The target is a DUF523 domain-containing protein from the Terrabacteria group, possibly just one domain of it: MPGVAFVAHCMLNQNSKTIGGARCPGIYSPLVDVLRENGWRIEQMPCPELAFTGLNRFWAVREQYDTMAFRRHCRRLASAVVGAIDVHLKAGREVVLVGVEGSPSMGVCITSSDSKRAGLPTWKEGSSELTPGQGIFIEELRGEMADRGMAEPRSIGITQPLPDYNKRTEKARLEAFFG

The starting design is a 71-residue minibinder: SRERRAVEAFMEKMLDELDSRPDLLPENRSKAQVFLMRIFNELNAKVARGGKLTEEDRREIEAQLQGYLQN

Predicted structure:
């Protein structure tokens, strides 16, 4: 039975990441290979950070994006994505969400956080803390689906940004999820 | 608090002005969005230190936003 994967923008176009952030050309092939091998349709979600800041976006943590402006922006994008999800669900297709772990906007189980960076408008040197939690856009997607009374899709976050990332383990994890 | 509610009401007004311009060039929209994100954080920090959203703040922020709303 073919399902539909709604995939974070950067997994299909890694050049959309912050300047210097791309880890491979264009497409994150472990994900795309697994989806195709298992007959999944692929839908690309917009990049909420790129759409908000433009091409020269800065690296930031959840607290810096957790503002009225970014949340209103994310709700607008989420409304469109959820509308597309609803079409597939009504057609009887399984839908899943594919996020990016560590992302302040797209994290599924893990986001980037630093309470000392709240209120700072731009990138600063130093590290961020990976913490349990969702990215802002994932929160707005789930909230919109809940507001519409829709069943929440299964979700999985790509771990490529995480320090313990291993490509073989990641691909095996994806095969178990989509297989 | 009263001061946080004043910041939120002001920010909602500023975001409504931005949203009233669907014609704005994408580059200018992005700049305005980043500006308003910074302002929200700065005003919240000011209130957290015991300050207030002043009429001078409102005038300065509104003027800066108008600059971004020019195509």

The site centres on a largely helical stretch of the target, from Y65 to R76. The binder's first helix lays E8, M11 and L15 against target M68, while E12, D16 and D19 form salt bridges with target R72, and D19 also reaches R76. On the second helix, Q33 and V34 meet target F52 and T53, M37 sits against F52, Y65 and T67, F40 covers T67 and M68, and N41 touches the loop at G119.

Every structure and effect described here is computed, and none has been confirmed by experiment. Each candidate is built from and compared with the reference, meaning the best design so far.

The first candidate, D19→Q/S30→L/F40→T/N41→Y, is predicted to be strongly deleterious, and no reliable complex emerges. It removes the charge that pairs with target R72 and R76, shrinks the side chain covering T67 and M68, and adds bulk near F52 and G119. Any of these could be responsible.

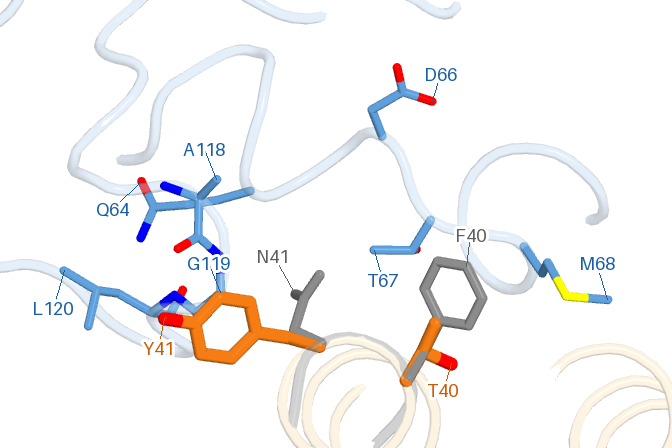
F40→T and N41→Y overlaid on the reference pose near target T67, M68 and G119, with old side chains gray, new ones orange and target residues blue. The close-ups each come from a single predicted structure, whose polar contacts are dashed; the text goes by what most predictions agree on, which may be fewer bonds.

E42→V is predicted to be beneficial and becomes the reference. Neither the glutamate nor the valine makes a steady contact with the target here, so the contacts do not explain the gain.

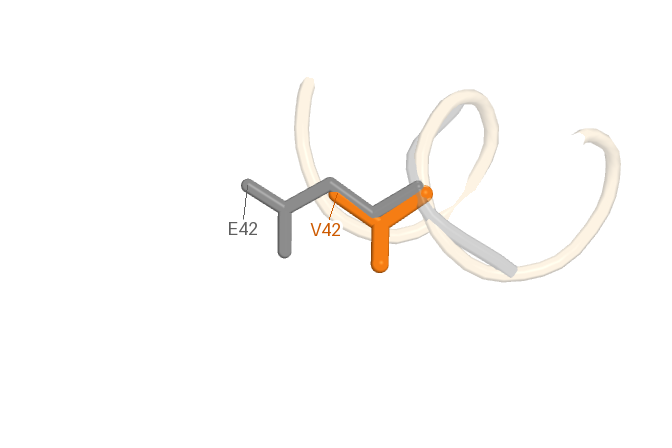
E42→V, with no target residue close enough to be drawn.

Next comes E8→W/L15→M/Q33→V/L36→V, which is predicted to be strongly deleterious. In the reference, E8 and L15 lie on target M68, Q33 hydrogen-bonds to the backbone of F52, and L36 grazes A69. Valine cannot make that side-chain hydrogen bond, but with four changes and no dependable pose, the cause stays open.

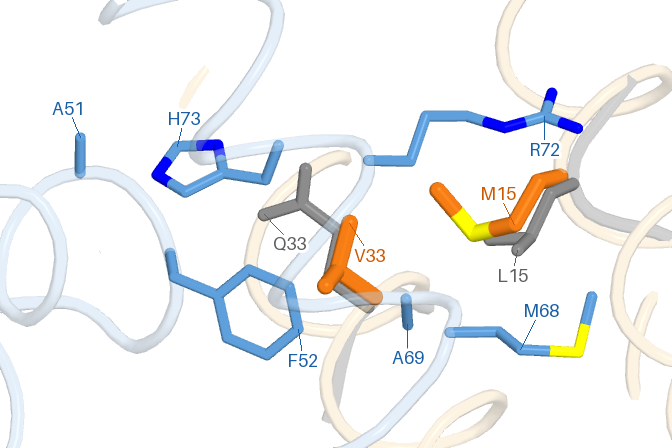
Q33→V and L15→M overlaid on the reference pose near target F52, M68, A69 and R72.

L36→I alone is also predicted to be strongly deleterious, leaving the binder without a convincing placement. The leucine only brushes target A69, so lost contact is an unlikely explanation. Isoleucine, like valine, branches right next to the backbone, which may suit this helical position poorly.

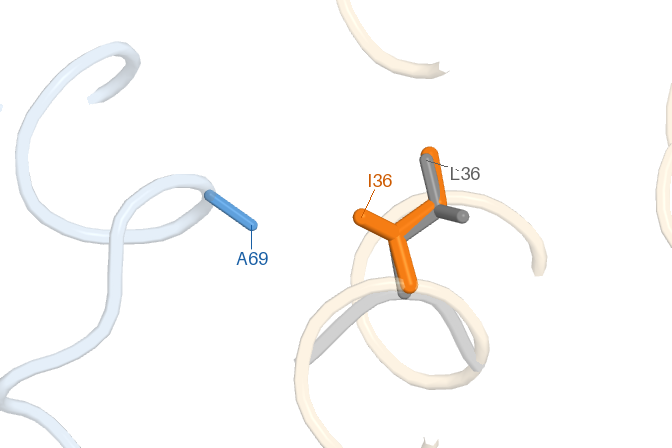
L36→I overlaid on the reference pose beside target A69.

The combination E8→H/D19→R/M37→L/F40→M is predicted to be strongly deleterious, again with no trustworthy complex. Arginine at 19 would face target R72 and R76 with a like charge, and the other changes alter the packing on F52, Y65, T67 and M68. Repulsion is plausible, though this candidate cannot isolate it.

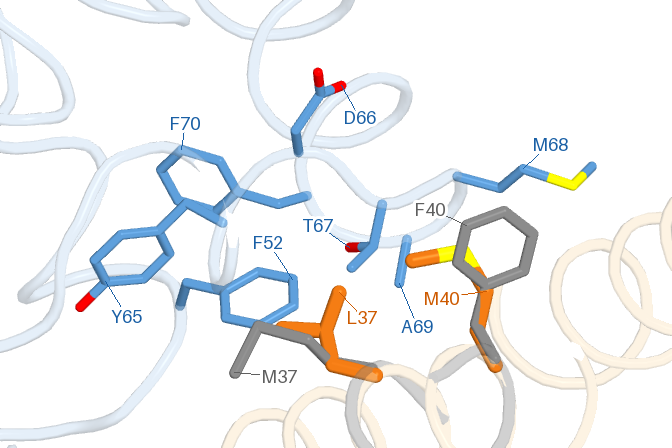
M37→L and F40→M overlaid on the reference pose near target F52, Y65, T67 and M68.

Taken by itself, F40→M is predicted to be strongly deleterious, so it may have been enough to undo the previous candidate. A flexible, nonpolar chain replaces the ring that rests on target T67 and M68, and the pose becomes uncertain. Hydrophobicity alone does not seem to satisfy this position.

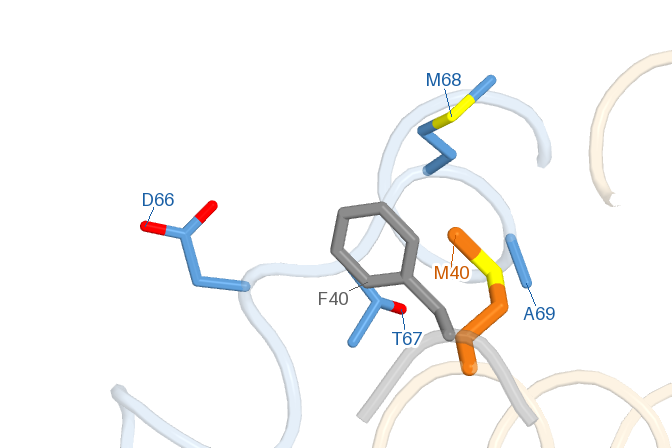
F40→M beside target D66, T67, M68 and A69.

M11→N/L15→V/D19→V/Q33→M is predicted to be strongly deleterious and gives no credible binding mode. It reduces the nonpolar surface offered to target M68, removes D19's salt bridges and replaces the amide next to F52. Asparagine and valine are also weak helix formers, so the first helix itself may suffer.

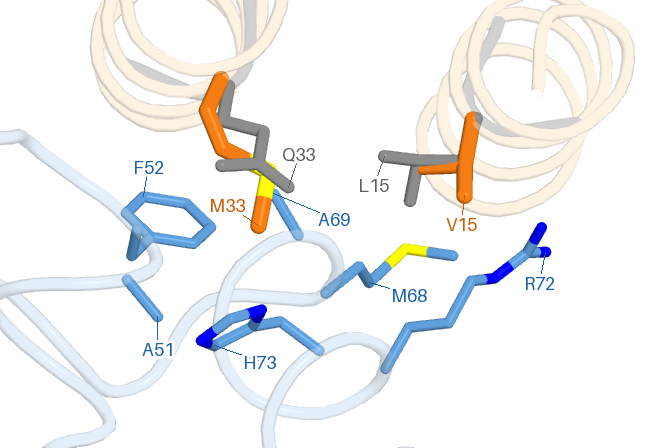
Q33→M and L15→V overlaid on the reference pose near target F52, M68, A69 and R72.

Trimming a single side chain with Q33→A is predicted to be strongly deleterious, and the complex is no longer well defined. The glutamine both leans on target F52 and hydrogen-bonds to its backbone. Alanine is too short to lean there and has no polar group, which suggests that reach, polarity or both matter.

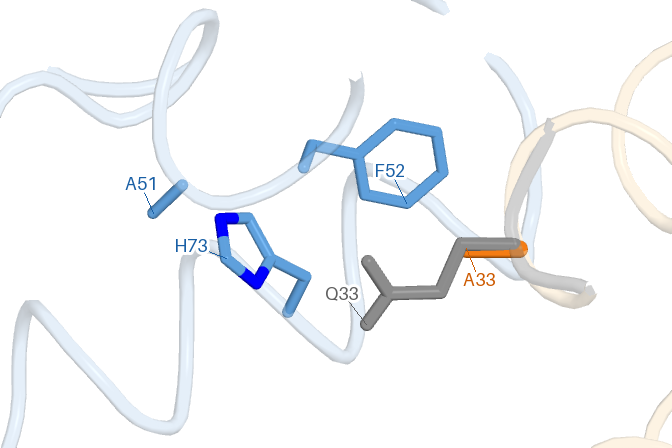
Q33→A overlaid on the reference pose near target A51, F52 and H73.

One helical turn away, S30→D is predicted to be strongly deleterious. The serine sits against target T53 in the reference, while the variant has no reliable pose. A carboxylate is costly to shield from water, and this spot may offer it no compensating partner.

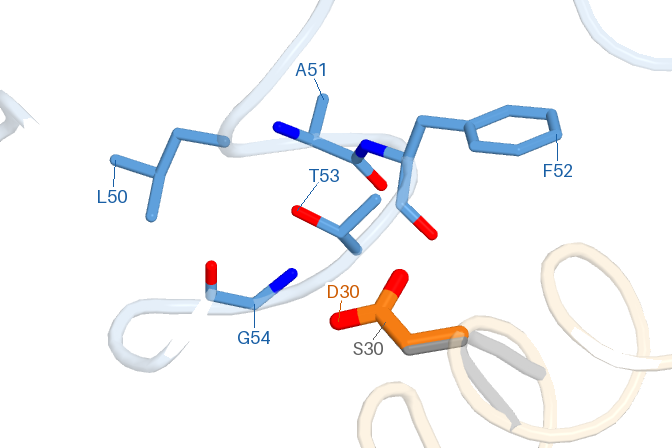
S30→D overlaid on the reference pose near target A51, F52 and T53.

The charge reversal E8→K is predicted to be strongly deleterious, with no dependable complex. E8 rests on target M68 and has no salt bridge to the target to lose, so its contacts do not account for an effect this large.

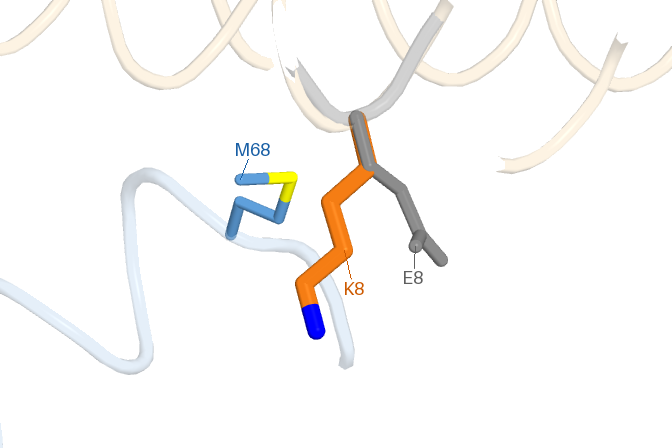
E8→K overlaid on the reference pose beside target M68.

F40→Q is predicted to be beneficial and joins V42 in the reference. Glutamine keeps the packing on target T67 and trades contact with M68 for a hydrogen bond to its backbone. Methionine cannot donate such a bond and threonine is probably too short, so an amide with the right reach may be the advantage. Elsewhere, binder V34 gains contact with target F52, S30 leaves T53, and Q33 loses its hydrogen bond to F52, which appears dispensable in this setting.

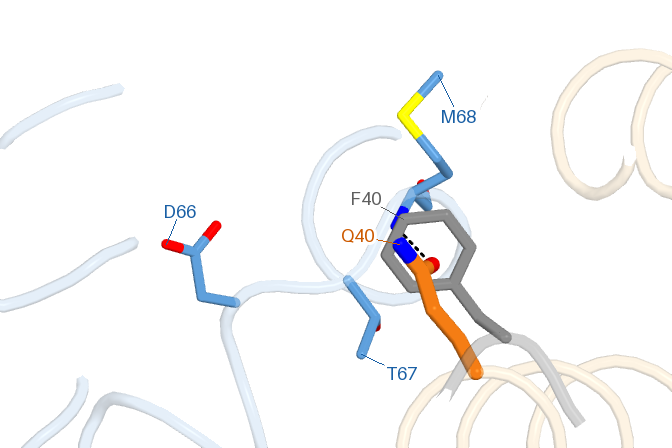
F40→Q beside target D66, T67 and M68.

Lengthening an acid with D16→E is predicted to be neutral, and the reference stays as it is. The salt bridge from position 16 to target R72 disappears, along with D19's bridge to R76 and N41's hydrogen bond to G119. Meanwhile, binder M37 picks up target F70, and R38 picks up L120 and P121. These gains may offset the losses.

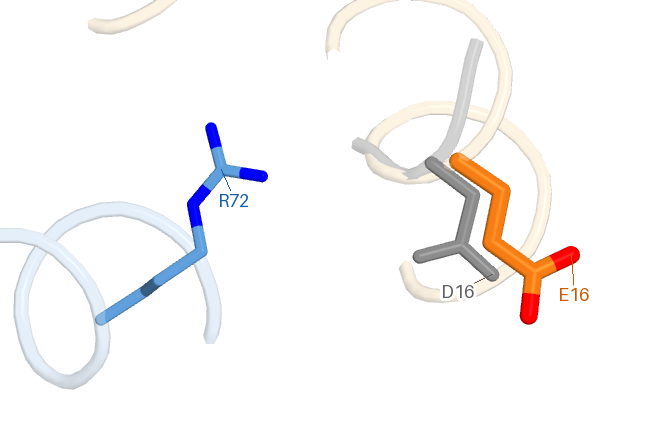
D16→E beside target R72.

E12→P is predicted to be deleterious. In the current reference E12 lies against target M68, and proline keeps that contact. The cost more likely comes from the helix, since proline lacks the backbone NH needed for helical hydrogen bonding.

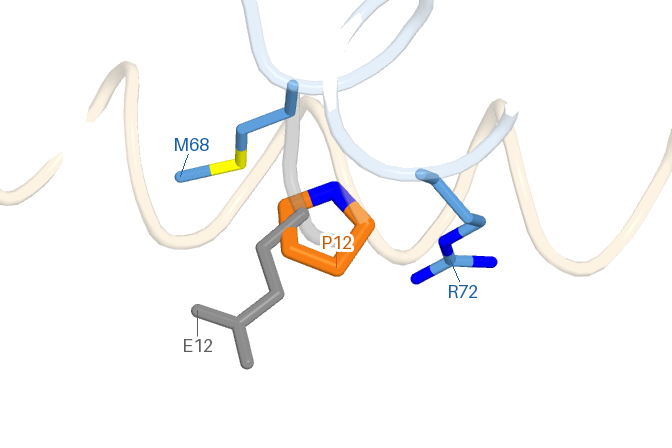
E12→P near target M68 and R72.

Shortening N41→S is predicted to be deleterious too. The asparagine hydrogen-bonds to the backbones of target Q64 and G119 and nestles against G119 and P121. Serine keeps only the bond to G119, and although binder Q40 gains contact with M68, the side chain seems too short to link the helix and loop of the target.

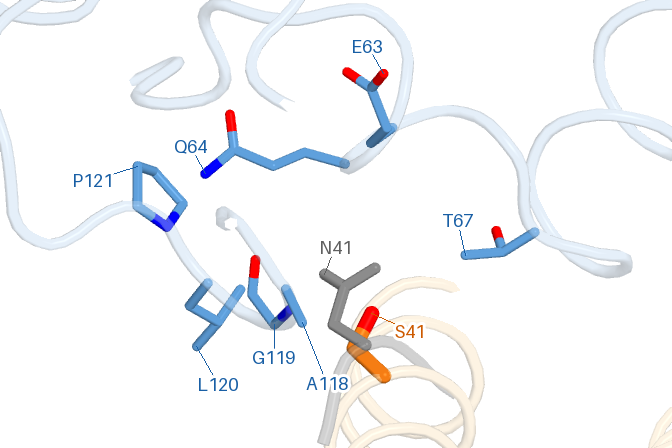
N41→S among target Q64, G119, L120 and P121.

M37→F is predicted to be beneficial and is carried forward. The ring keeps methionine's contacts with target F52, Y65 and T67 and extends to Q64. A broad, rigid side chain plausibly fills this partly aromatic patch better. Binder R38 also comes to rest on target L120, while N41 gives up its hydrogen bond to G119.

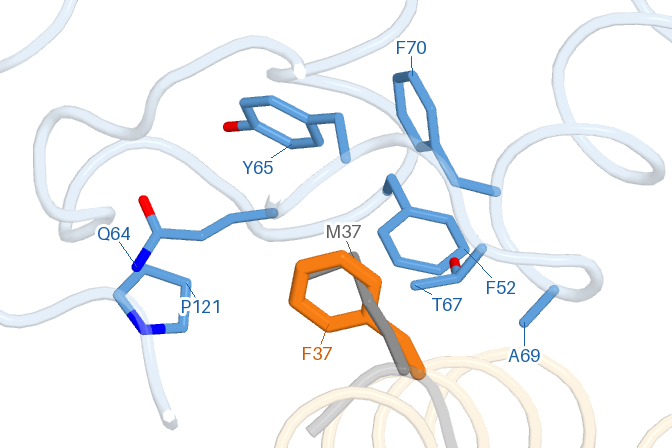
M37→F among target F52, Q64, Y65 and T67.

Together, M11→I/L36→M/A48→K/Q66→E are predicted to be beneficial, and all four enter the reference. I11 packs against target M68, which the methionine was by now only skimming. K48 reaches the backbone of target S115 with a hydrogen bond, where alanine had no steady contact. M36 grazes A69 just as leucine did, and position 66, on the third helix, stays away from the target. The new contacts at 11 and 48 are plausible contributors, but no change can be credited alone.

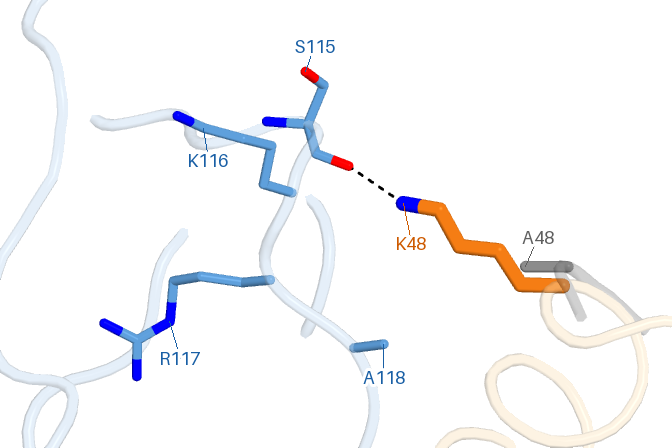
A48→K beside target S115, K116, R117 and A118.

L15→M is predicted to be neutral and is not kept. Methionine covers the same target residues as leucine, M68, A69 and R72, although binder E8 and I11 lose touch with M68. Either nonpolar side chain appears to serve here.

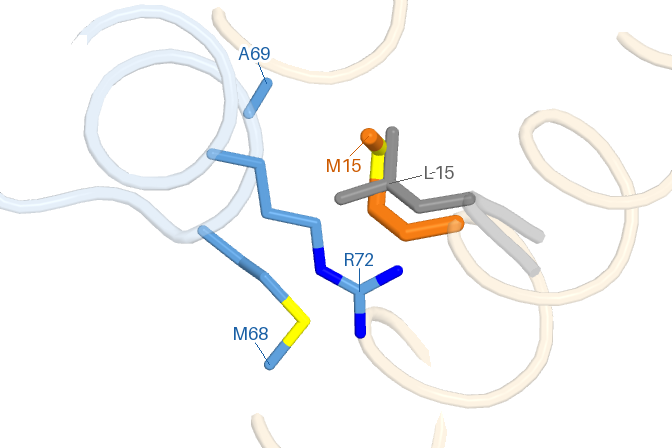
L15→M against target M68, A69 and R72.

With E8→R, the change is predicted to be neutral, so the glutamate stays. Arginine makes only glancing contact with target M68. Lysine fared far worse in an earlier reference, so positive charge is not simply excluded here. The difference could lie in the side chain or in the changes adopted since.

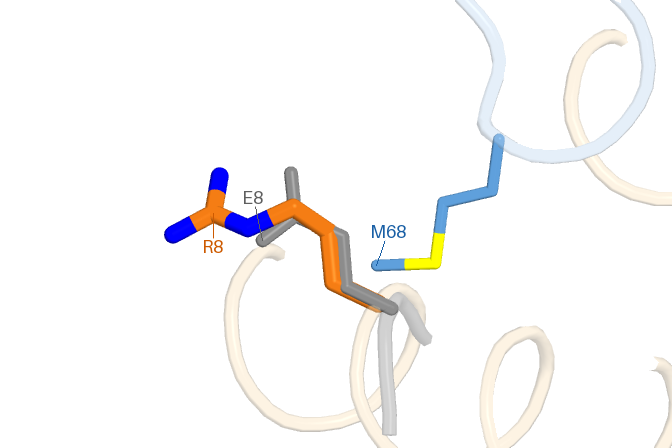
E8→R beside target M68.

The best design overall carries M11→I/L36→M/M37→F/F40→Q/E42→V/A48→K/Q66→E: SRERRAVEAFIEKMLDELDSRPDLLPENRSKAQVFMFRIQNVLNAKVKRGGKLTEEDRREIEAQLEGYLQN

Its interface is modelled with confidence and is predicted to be far better than that of the starting design. In this complex, binder V42 now rests on target L120 alongside R38, and A45 meets A118.

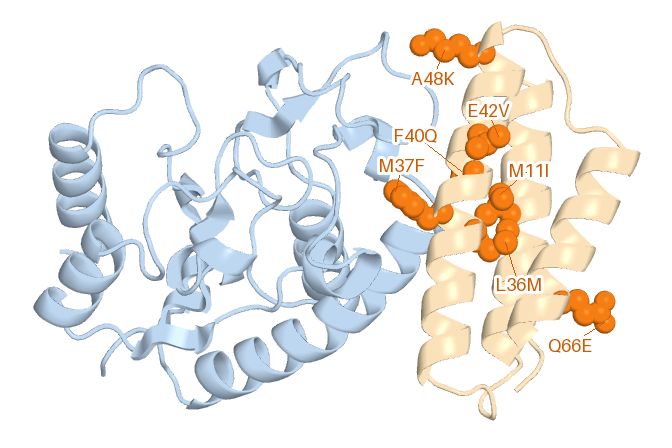
The whole final complex, with the target pale blue, the binder pale orange and side chains that differ from the start shown as orange spheres.

For this target, the predictions favor a first helix that surrounds M68 and A69 with nonpolar surface, using isoleucine at 11 and leucine or methionine at 15. The aspartates at 16 and 19 pair with target R72, though the bridge from 16 can be lost at little predicted cost. On the second helix, they favor glutamine at 33 against target F52, an aromatic ring at 37 against F52, Y65 and T67, and amides at 40 and 41 that reach the backbones of M68 and Q64. Valine is preferred over glutamate at 42, and a lysine at 48 that reaches target S115 is part of a favored combination.

The predictions argue against proline at 12, aspartate at 30, isoleucine at 36, methionine at 40, and short side chains at 33 or 41. Lysine at 8 also calls for caution, as does replacing D19, although that was only tried alongside other changes.